The target is the septum formation inhibitor MinC from Clostridium, or possibly one domain of it.

Target sequence: MRRTVRSGQIINYPGNIVIIGDVNAGSEIYADGNIIVLGALKGYAHAGFGGNSKAIVAAFYLQPEILQIANVMTRSPEGSDKPQYPEVARVKGGTIIVEPYLPNKFI

Starting nanobody, numbered sequentially rather than by an antibody scheme: QVQLQESGGGLVQAGGSLRLSCVASGRIDDSWTMVWFRQAPGKERKFVAAILGGRINYAESVKGRFTISRDNAKNTVHLQMNSLKPEDTAVYYCHSSHPKLAADYWGKGTQVTVSS

Here is the predicted structure of the unmutated complex.
Amino acid sequence: MRRTVRSGQIINYPGNIVIIGDVNAGSEIYADGNIIVLGALKGYAHAGFGGNSKAIVAAFYLQPEILQIANVMTRSPEGSDKPQYPEVARVKGGTIIVEPYLPNKFI
Amino acid sequence: QVQLQESGGGLVQAGGSLRLSCVASGRIDDSWTMVWFRQAPGKERKFVAAILGGRINYAESVKGRFTISRDNAKNTVHLQMNSLKPEDTAVYYCHSSHPKLAADYWGKGTQVTVSS
């Protein structure tokens, strides 16, 4: 998807989604699989709909209002108002963890 | 604030059917993710079925036998369980979530026992 997702817009996609652009505050992204934002993710994101706890959420600037992967929800990644690196969120040990993106590991 | 109450569980012979209901105390519409999980004794909780808007997903072990549906007018989600097997014996839990509303609620569960 090559566009900005504006506040009030809802995207619900069956599978993995790649957004080339920003996901603005107040927008909502739902996917059965992974959510990859080549830009800023500032809205609401739910990856792994349907029990897929192995799904990830990644962005150049991961700043979600609320992030959900499968049935695990968190408000914001720990540690920053200002993202310093591209980041990947995933479920580990029943909680969502956020890690810097390592170039040879994902996407 | 939403409270979820499951019902419709019970004892059934293998090959039989049950219909579970999950009634929400507040408004739940197509923007809410509703999920059925089940937990057998001594096992971890496992995904069964989910519905969000027009999209439905099932665990492979229940495809073709179980059907999830929702009735927004009654704030209710159903799980129709057909061709039940002893392996389906578990406590069935309803879960609702809405990221934008910071909502994440669990029901207390309903027991389903399938005898051979």
């Amino acid at each position: 998807m090559r566009r900005t997702v504006r506040s009030g817009q809802i995207i619900n996609y069956p599978g993995n989604i790649v957004i080339i652009g920003d996901v603005n505050a107040g927008s909502e992204i739902y996917a059965d699989g992974n959510i990859i934002v080549l830009g800023a993710l500032k809205g609401y994101a739910h990856a792994g709909f349907g029990g897929n706890s192995k799904a990830i959420v990644a962005a150049f600037y991961l700043q979600p209002e609320i992030l959900q992967i499968a049935n695990v929800m968190t408000r914001s990644p720990e540690g920053s108002d200002k993202p310093q690196y591209p980041e990947v969120a995933r479920v580990k040990g029943g909680t969502i963890i956020v890690e810097p993106y390592l170039p040879n590991k994902f996407i | 604030q939403v409270q979820l109450q499951e019902s419709g569980g019970g004892l059934v012979q293998a090959g039989g059917s049950l219909r579970l209901s999950c009634v929400a105390s507040g408004r739940i519409d197509d923007s809410w993710t509703m999920v059925w999980f089940r937990q057998a004794p001594g096992k971890e909780r496992k995904f069964v079925a989910a519905i969000l808007g027009g999209r439905i997903n099932y665990a492979e072990s229940v495809k073709g036998r179980f059907t999830i549906s929702r009735d927004n007018a009654k704030n209710t989600v159903h799980l129709q369980m057909n061709s039940l097997k002893p392996e389906d014996t578990a406590v069935y839990y309803c879960h609702s979530s809405h990221p934008k509303l910071a909502a994440d609620y669990w029901g207390k569960g309903t027991q389903v026992t399938v005898s051979s």

All structures and outcomes here come from computational prediction, and none from an assay.

## Mutant 1: Leu52Gly and His98Asn

In the starting nanobody, our first baseline, Leu52 in CDR2 rests on the target's Tyr30 and Phe49, while His98 in CDR3 only grazes the target's Glu28, Tyr30 and Met73. Modelling Leu52Gly with His98Asn suggests far poorer binding, and both are dropped. The binder cannot be placed reliably. Losing leucine's hydrophobic contact is a plausible cause, but the two swaps cannot be separated.

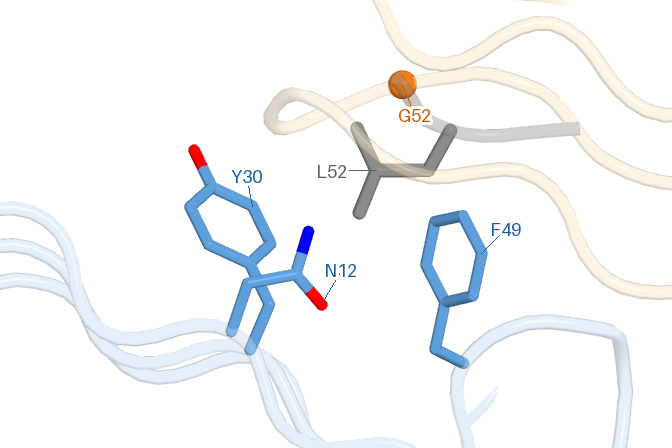
Leu52Gly near target Asn12, Tyr30 and Phe49, with the old side chain gray, the new one orange and target residues blue. Only one of the repeated predictions is pictured each time, with dashes for its possible hydrogen bonds; some don't hold up in repeat predictions, and the text doesn't count them.

## Mutant 2: Pro99Val and Ala102Phe

In CDR3, Pro99 contacts the target's Tyr30, Tyr44 and Gln68, and Ala102 hardly reaches its Ile66, Met73 and Arg75. Pro99Val and Ala102Phe, applied together, yield a tighter predicted binder, which becomes the baseline. Val99 trades Tyr44 for Ile66, and Phe102 lies across the target's Ile66, Met73, Thr74 and Arg75. The ring probably covers surface that alanine left bare, though either swap could contribute.

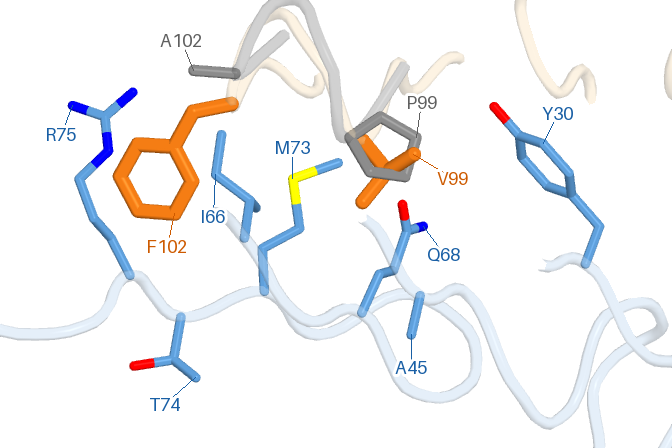
Pro99Val and Ala102Phe with target Tyr30, Ile66, Gln68, Met73, Thr74 and Arg75.

## Mutant 3: Ser97Asn

Ser97 in CDR3 hydrogen-bonds to the target's Gln68. Carrying Ser97Asn, the binder is predicted to bind like the baseline, so serine stays. Asparagine keeps the bond, which may be all this position needs. Elsewhere, the target's His46 exchanges contact with binder Thr33 for Val99, and binder His95 leaves the target's Asn71.

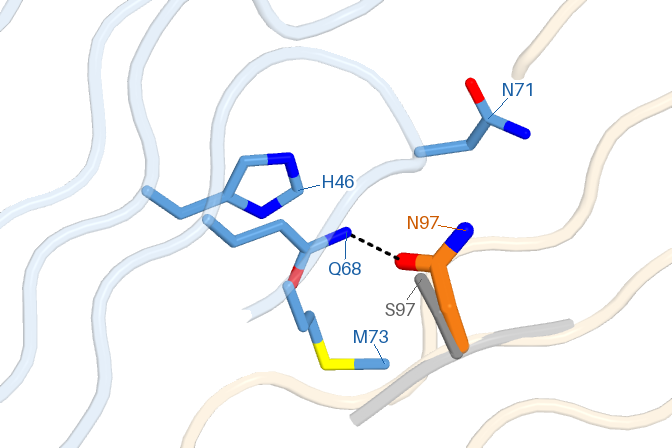
Ser97Asn beside target His46, Gln68, Asn71 and Met73.

## Mutant 4: Ala50Asp

Ala50 in CDR2 sits against the target's Phe49. If the binder undergoes Ala50Asp, its complex is expected to form about as readily, and the swap is not kept. Asp50 retains the contact and hydrogen-bonds to the backbone of the target's Gly50. That gain may be offset nearby, where binder Arg55 loses contact with target Asn12 and binder Asn57 loses its hydrogen bond to target Asp32.

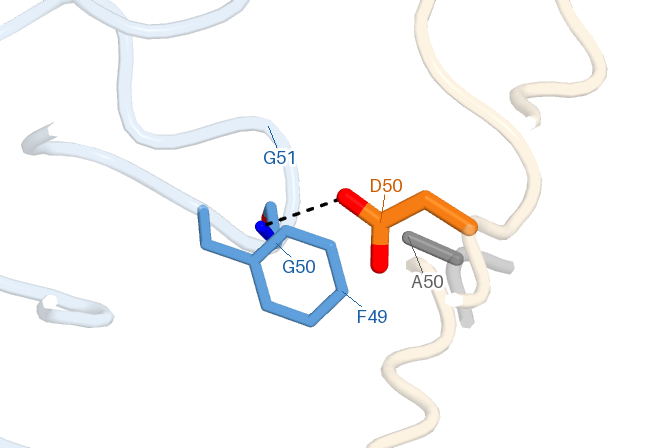
Ala50Asp beside target Phe49, Gly50 and Gly51.

## Mutant 5: Leu52Phe

Leu52 lies against two target aromatics, Tyr30 and Phe49. The Leu52Phe change helps predicted binding and joins the baseline. Phe52 has the same partners, and its broad, flat ring probably fits them more closely. The gain comes even though binder Arg55 loses its contact with the target's Asn12 and its hydrogen bond to the backbone of Tyr13.

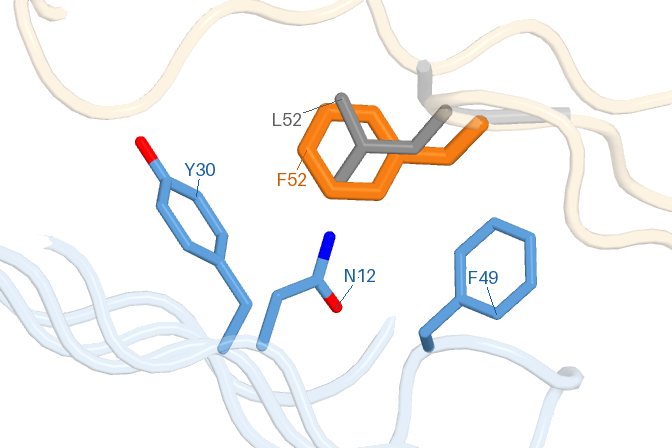
Leu52Phe with target Asn12, Tyr30 and Phe49.

## Mutant 6: Lys100Ala

Lys100 in CDR3 lies along the target's Tyr44 and Glu28, forming a salt bridge with the latter. Against the target, the Lys100Ala form is predicted to perform far worse than the baseline, so lysine stays. No dependable complex emerges. Alanine removes both the charge and the long aliphatic stem, and either loss could matter.

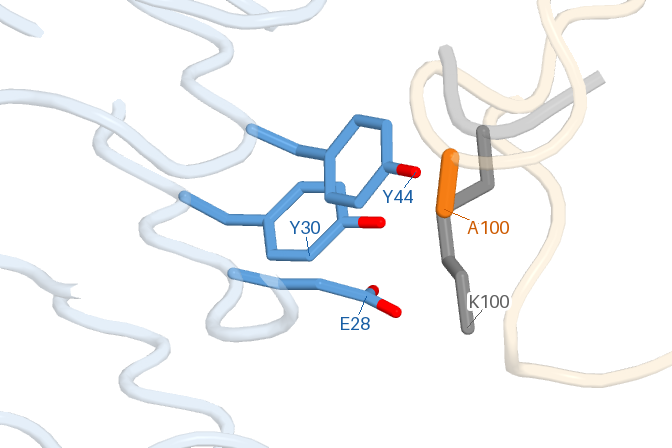
Lys100Ala near target Glu28, Tyr30 and Tyr44.

## Mutant 7: Phe102Arg

Phe102 covers the target's Ile66, Met73, Thr74 and Arg75. Modelling Phe102Arg suggests far poorer binding, and the baseline stands. Arg102 holds on to Ile66 alone and brings its positive charge close to the target's Arg75, so lost packing and repulsion probably combine. Binder Asp104 also leaves target Met73, while Val99 picks up target His46.

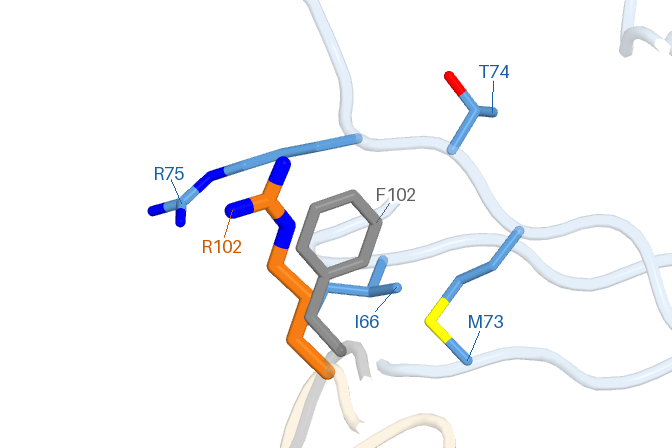
Phe102Arg with target Ile66, Met73, Thr74 and Arg75.

## Mutant 8: Ala50Trp and Phe102Val

Ala50 touches the target's Phe49, and Phe102 spans its Ile66, Met73, Thr74 and Arg75. Ala50Trp and Phe102Val together yield a much looser predicted binder, and neither is kept. Val102 reaches only Ile66. Trp50 adds the target's Asp32 and Gly50, but binder Thr33, Phe47 and Asn57 lose their links to target Phe49, Gly51 and Asp32, respectively. Crowding at 50, lost coverage at 102, or both could be responsible.

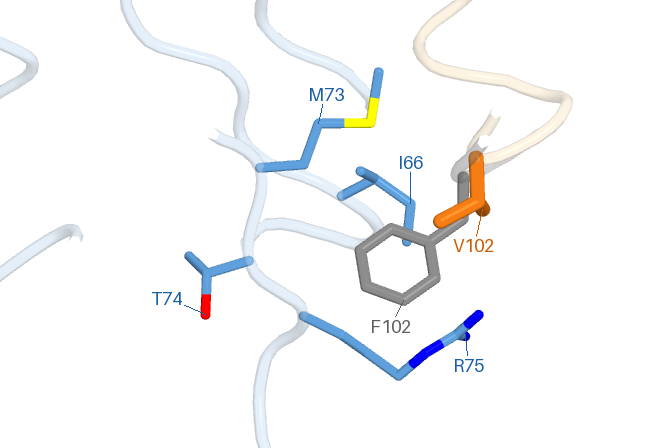
Phe102Val with target Ile66, Met73, Thr74 and Arg75.

## Mutant 9: Val99Leu

Val99 contacts the target's Tyr30, Ile66 and Gln68. Carrying Val99Leu, the binder is predicted to bind better, and this becomes the baseline. Leu99 gives up Gln68 but reaches the target's Tyr44, Ala45 and His46 while keeping Tyr30 and Ile66. The longer side chain seems to fill this largely hydrophobic site more fully, although binder Thr33 loses target His46 and Asp104 slips from target Met73.

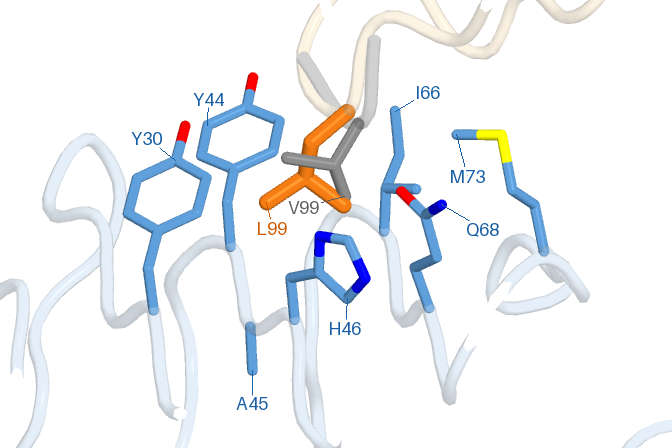
Val99Leu among target Tyr30, Tyr44, Ala45, His46, Ile66, Gln68 and Met73.

## Mutant 10: Phe102Ile

The ring of Phe102 stretches from the target's Ile66 to Met73, Thr74 and Arg75. With Phe102Ile, the complex is expected to form far less readily, so phenylalanine stays. Ile102 touches only Ile66. Hydrophobicity alone appears insufficient, as the branched side chain lacks the ring's reach and flat face.

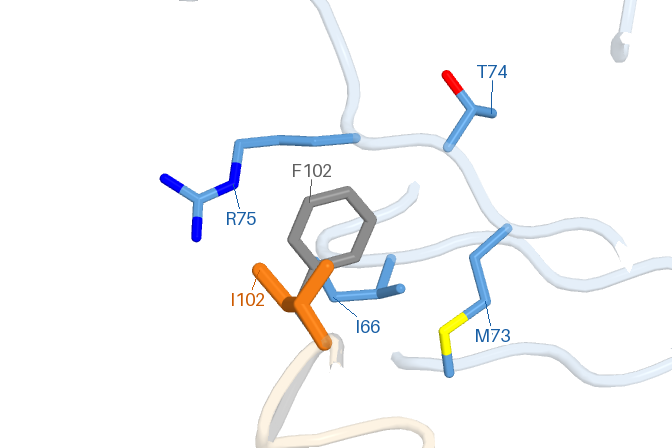
Phe102Ile with target Ile66, Met73, Thr74 and Arg75.

## Mutant 11: Asp104Glu

Asp104 in CDR3 now only brushes the target's Met73. The Asp104Glu change is about neutral for predicted binding and is not adopted. Glu104 makes a similarly faint contact with the target's Asn71. Lengthening an acid at the rim of the interface probably changes little.

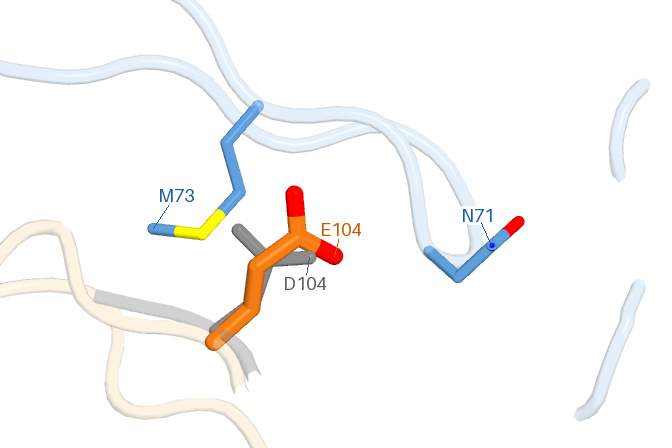
Asp104Glu near target Asn71 and Met73.

## Mutant 12: Arg55Leu

Arg55 in CDR2 forms a salt bridge with the target's Asp32, hydrogen-bonds to its Asn12 and leans on its Pro14 and Phe49. The Arg55Leu form is predicted to perform worse than the baseline and is set aside. Leu55 contacts the target's Asn12, Tyr13, Pro14 and Phe49, while binder Thr33 gains target His46 and Ala50 gains target Gly50. The extra packing apparently cannot replace the two polar interactions.

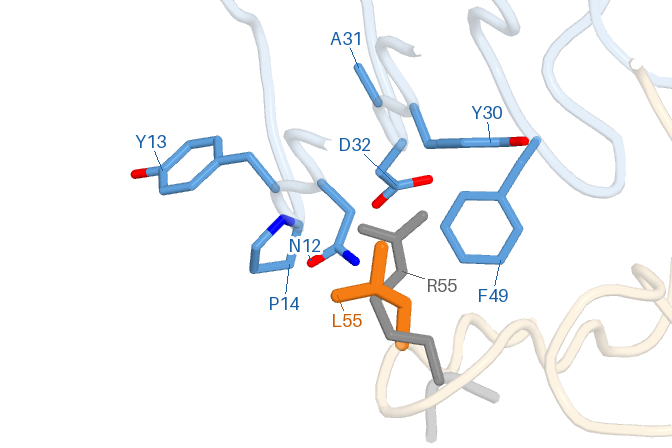
Arg55Leu with target Asn12, Tyr13, Pro14, Asp32 and Phe49.

## Mutant 13: Leu99Lys

Leu99 nestles among the target's Tyr30, Tyr44, Ala45, His46 and Ile66. Modelling Leu99Lys suggests far poorer binding, so leucine stays. The prediction settles on no trustworthy arrangement. Burying a charge among mostly nonpolar neighbours is the likely cost.

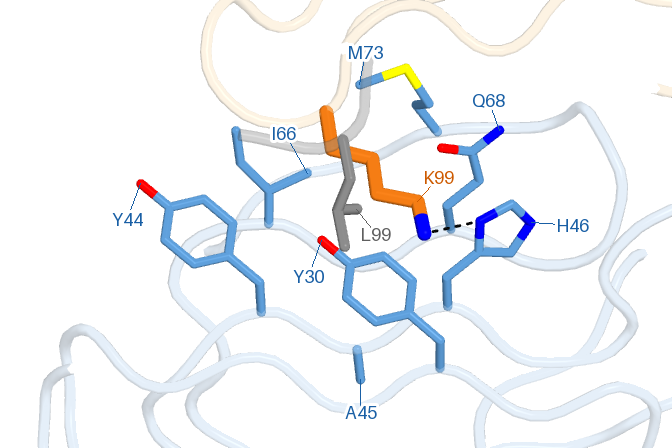
Leu99Lys among target Tyr30, Tyr44, Ala45, His46 and Ile66.

## Mutant 14: Phe102Gln and Asp104Tyr

Phe102 rests on the target's Ile66, Met73, Thr74 and Arg75, while Asp104 skims Met73. Phe102Gln and Asp104Tyr, applied together, yield a far looser predicted binder, and both are dropped. The binder's position becomes uncertain. Losing the ring would fit the other results at 102, but the effect of Tyr104 alone is unknown.

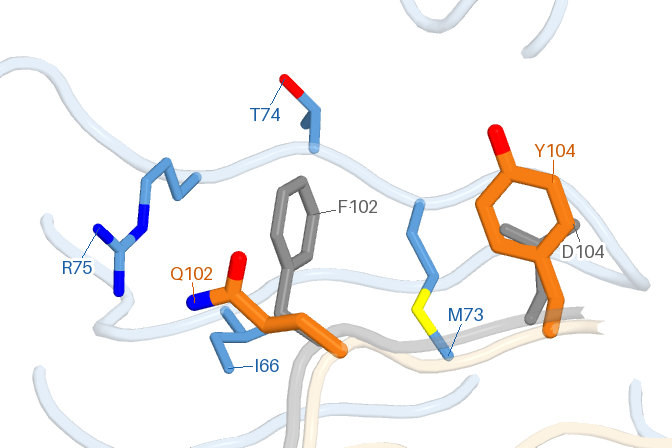
Phe102Gln and Asp104Tyr near target Ile66, Met73, Thr74 and Arg75.

## Mutant 15: Phe52Tyr

Phe52 sits against the target's Tyr30 and Phe49. Carrying Phe52Tyr, the binder is predicted to bind worse, and the baseline is unchanged. Tyr52 has the same partners, so the contacts do not explain the drop. The added hydroxyl may be partly buried without a hydrogen bond.

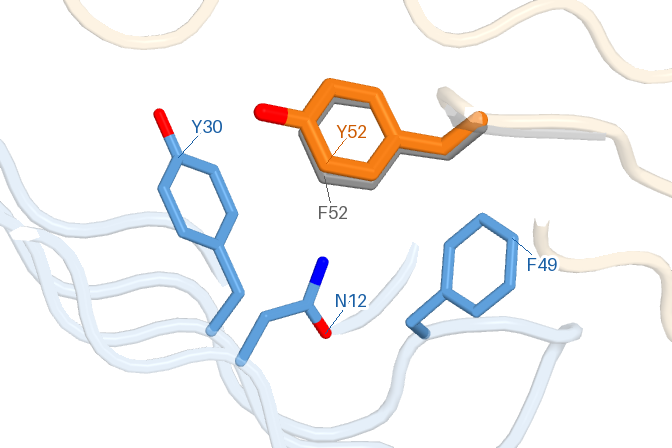
Phe52Tyr with target Asn12, Tyr30 and Phe49.

## Mutant 16: Phe102Trp

Phe102 lies over the target's Ile66, Met73, Thr74 and Arg75. If the binder undergoes Phe102Trp, the complex is expected to form less readily, so the swap is not kept. Trp102 retains all these partners, which may be why it loses less than isoleucine or arginine. The contacts leave the remaining drop unexplained, though the larger ring may fit less comfortably.

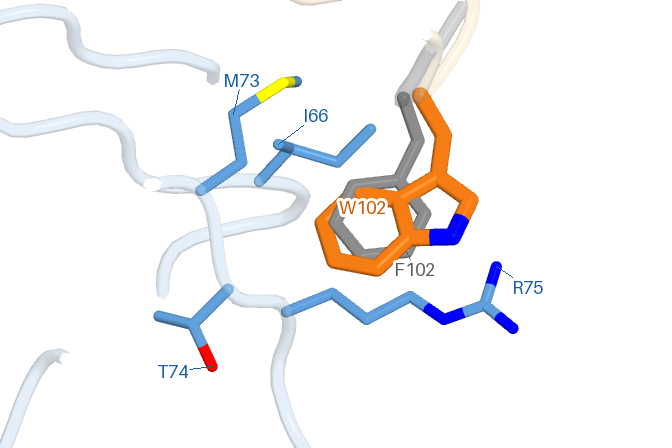
Phe102Trp with target Ile66, Met73, Thr74 and Arg75.

## Mutant 17: Thr33Gly

Thr33 in CDR1 touches the target's Phe49. The Thr33Gly change hurts predicted binding, and threonine stays. Gly33 makes no consistent contact with the target. The swap probably leaves a gap beside Phe49 and may also loosen the binder's backbone.

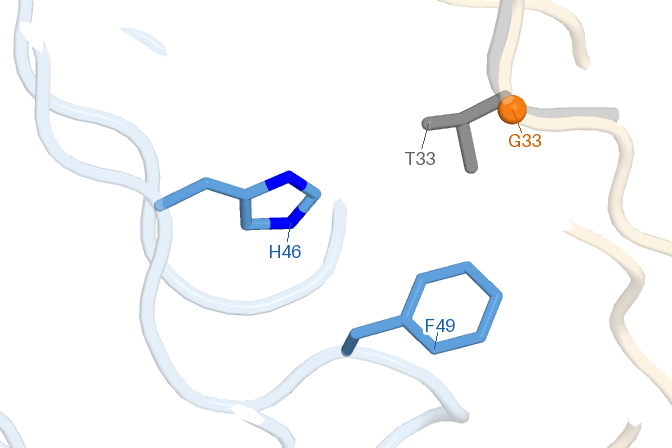
Thr33Gly near target His46 and Phe49.

## Mutant 18: Phe52Tyr and Phe102Asp

Phe52 meets the target's Tyr30 and Phe49, and Phe102 covers its Ile66, Met73, Thr74 and Arg75. The form with Phe52Tyr and Phe102Asp is predicted to perform far worse than the baseline and is discarded. No convincing complex is found. Phe52Tyr alone costs less, so Asp102 probably adds to the damage, despite a charge that could complement the target's Arg75.

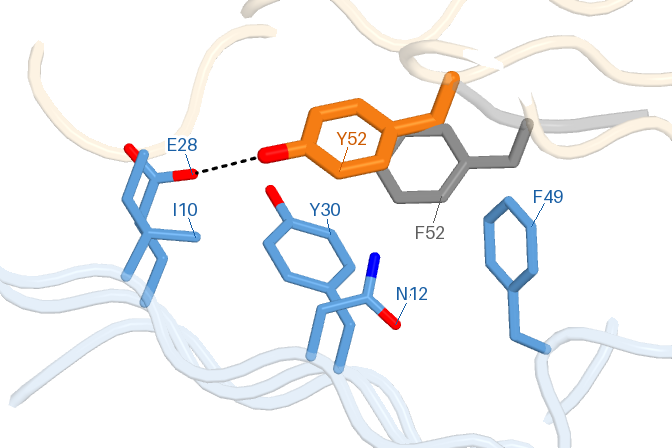
Phe52Tyr with target Asn12, Glu28, Tyr30 and Phe49.

## Mutant 19: Ala50Val

Ala50 presents its methyl group to the target's Phe49. Modelling Ala50Val suggests poorer binding, so alanine stays. Val50 adds contact with the target's Gly50, but binder Asn57 comes away from target Phe49. Since aspartate is tolerated here, the trouble may be valine's branching close to the backbone rather than size alone.

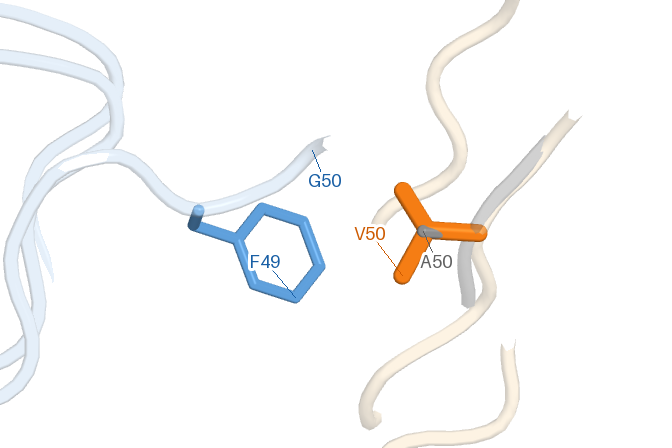
Ala50Val beside target Phe49 and Gly50.

## Final design and what the target wants

The best design is mutant 9, which differs from the start by Leu52Phe, Pro99Leu and Ala102Phe. It is predicted to bind far better than the starting nanobody, with a confidently modelled interface.

Final sequence: QVQLQESGGGLVQAGGSLRLSCVASGRIDDSWTMVWFRQAPGKERKFVAAIFGGRINYAESVKGRFTISRDNAKNTVHLQMNSLKPEDTAVYYCHSSHLKLFADYWGKGTQVTVSS

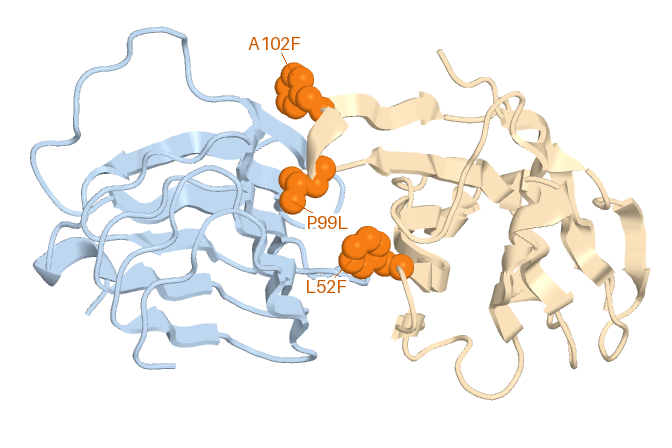
The final complex, with the target pale blue, the binder pale orange and side chains that differ from the start as orange spheres.

The predictions favor three well-fitted hydrophobic side chains on the binder: Phe52 against the target's Tyr30 and Phe49, Leu99 in the site bounded by its Tyr30, Tyr44, Ala45, His46 and Ile66, and Phe102 across its Ile66, Met73, Thr74 and Arg75. They also favor keeping two positive charges, Lys100 at the target's Glu28 and Arg55 at its Asp32.

In support, binder Thr33, Ala50 and Asn57 surround the target's Phe49, while framework Phe37 and Phe47, never varied, touch its loops. Position 97 accepts serine or asparagine as a partner for target Gln68, position 104 either acid, and position 50 alanine or aspartate.

The predictions argue against lysine at 99, replacing the ring at 102 with an aliphatic or charged group, and removing either salt bridge. Smaller losses come from tyrosine at 52, tryptophan at 102, valine at 50 and glycine at 33.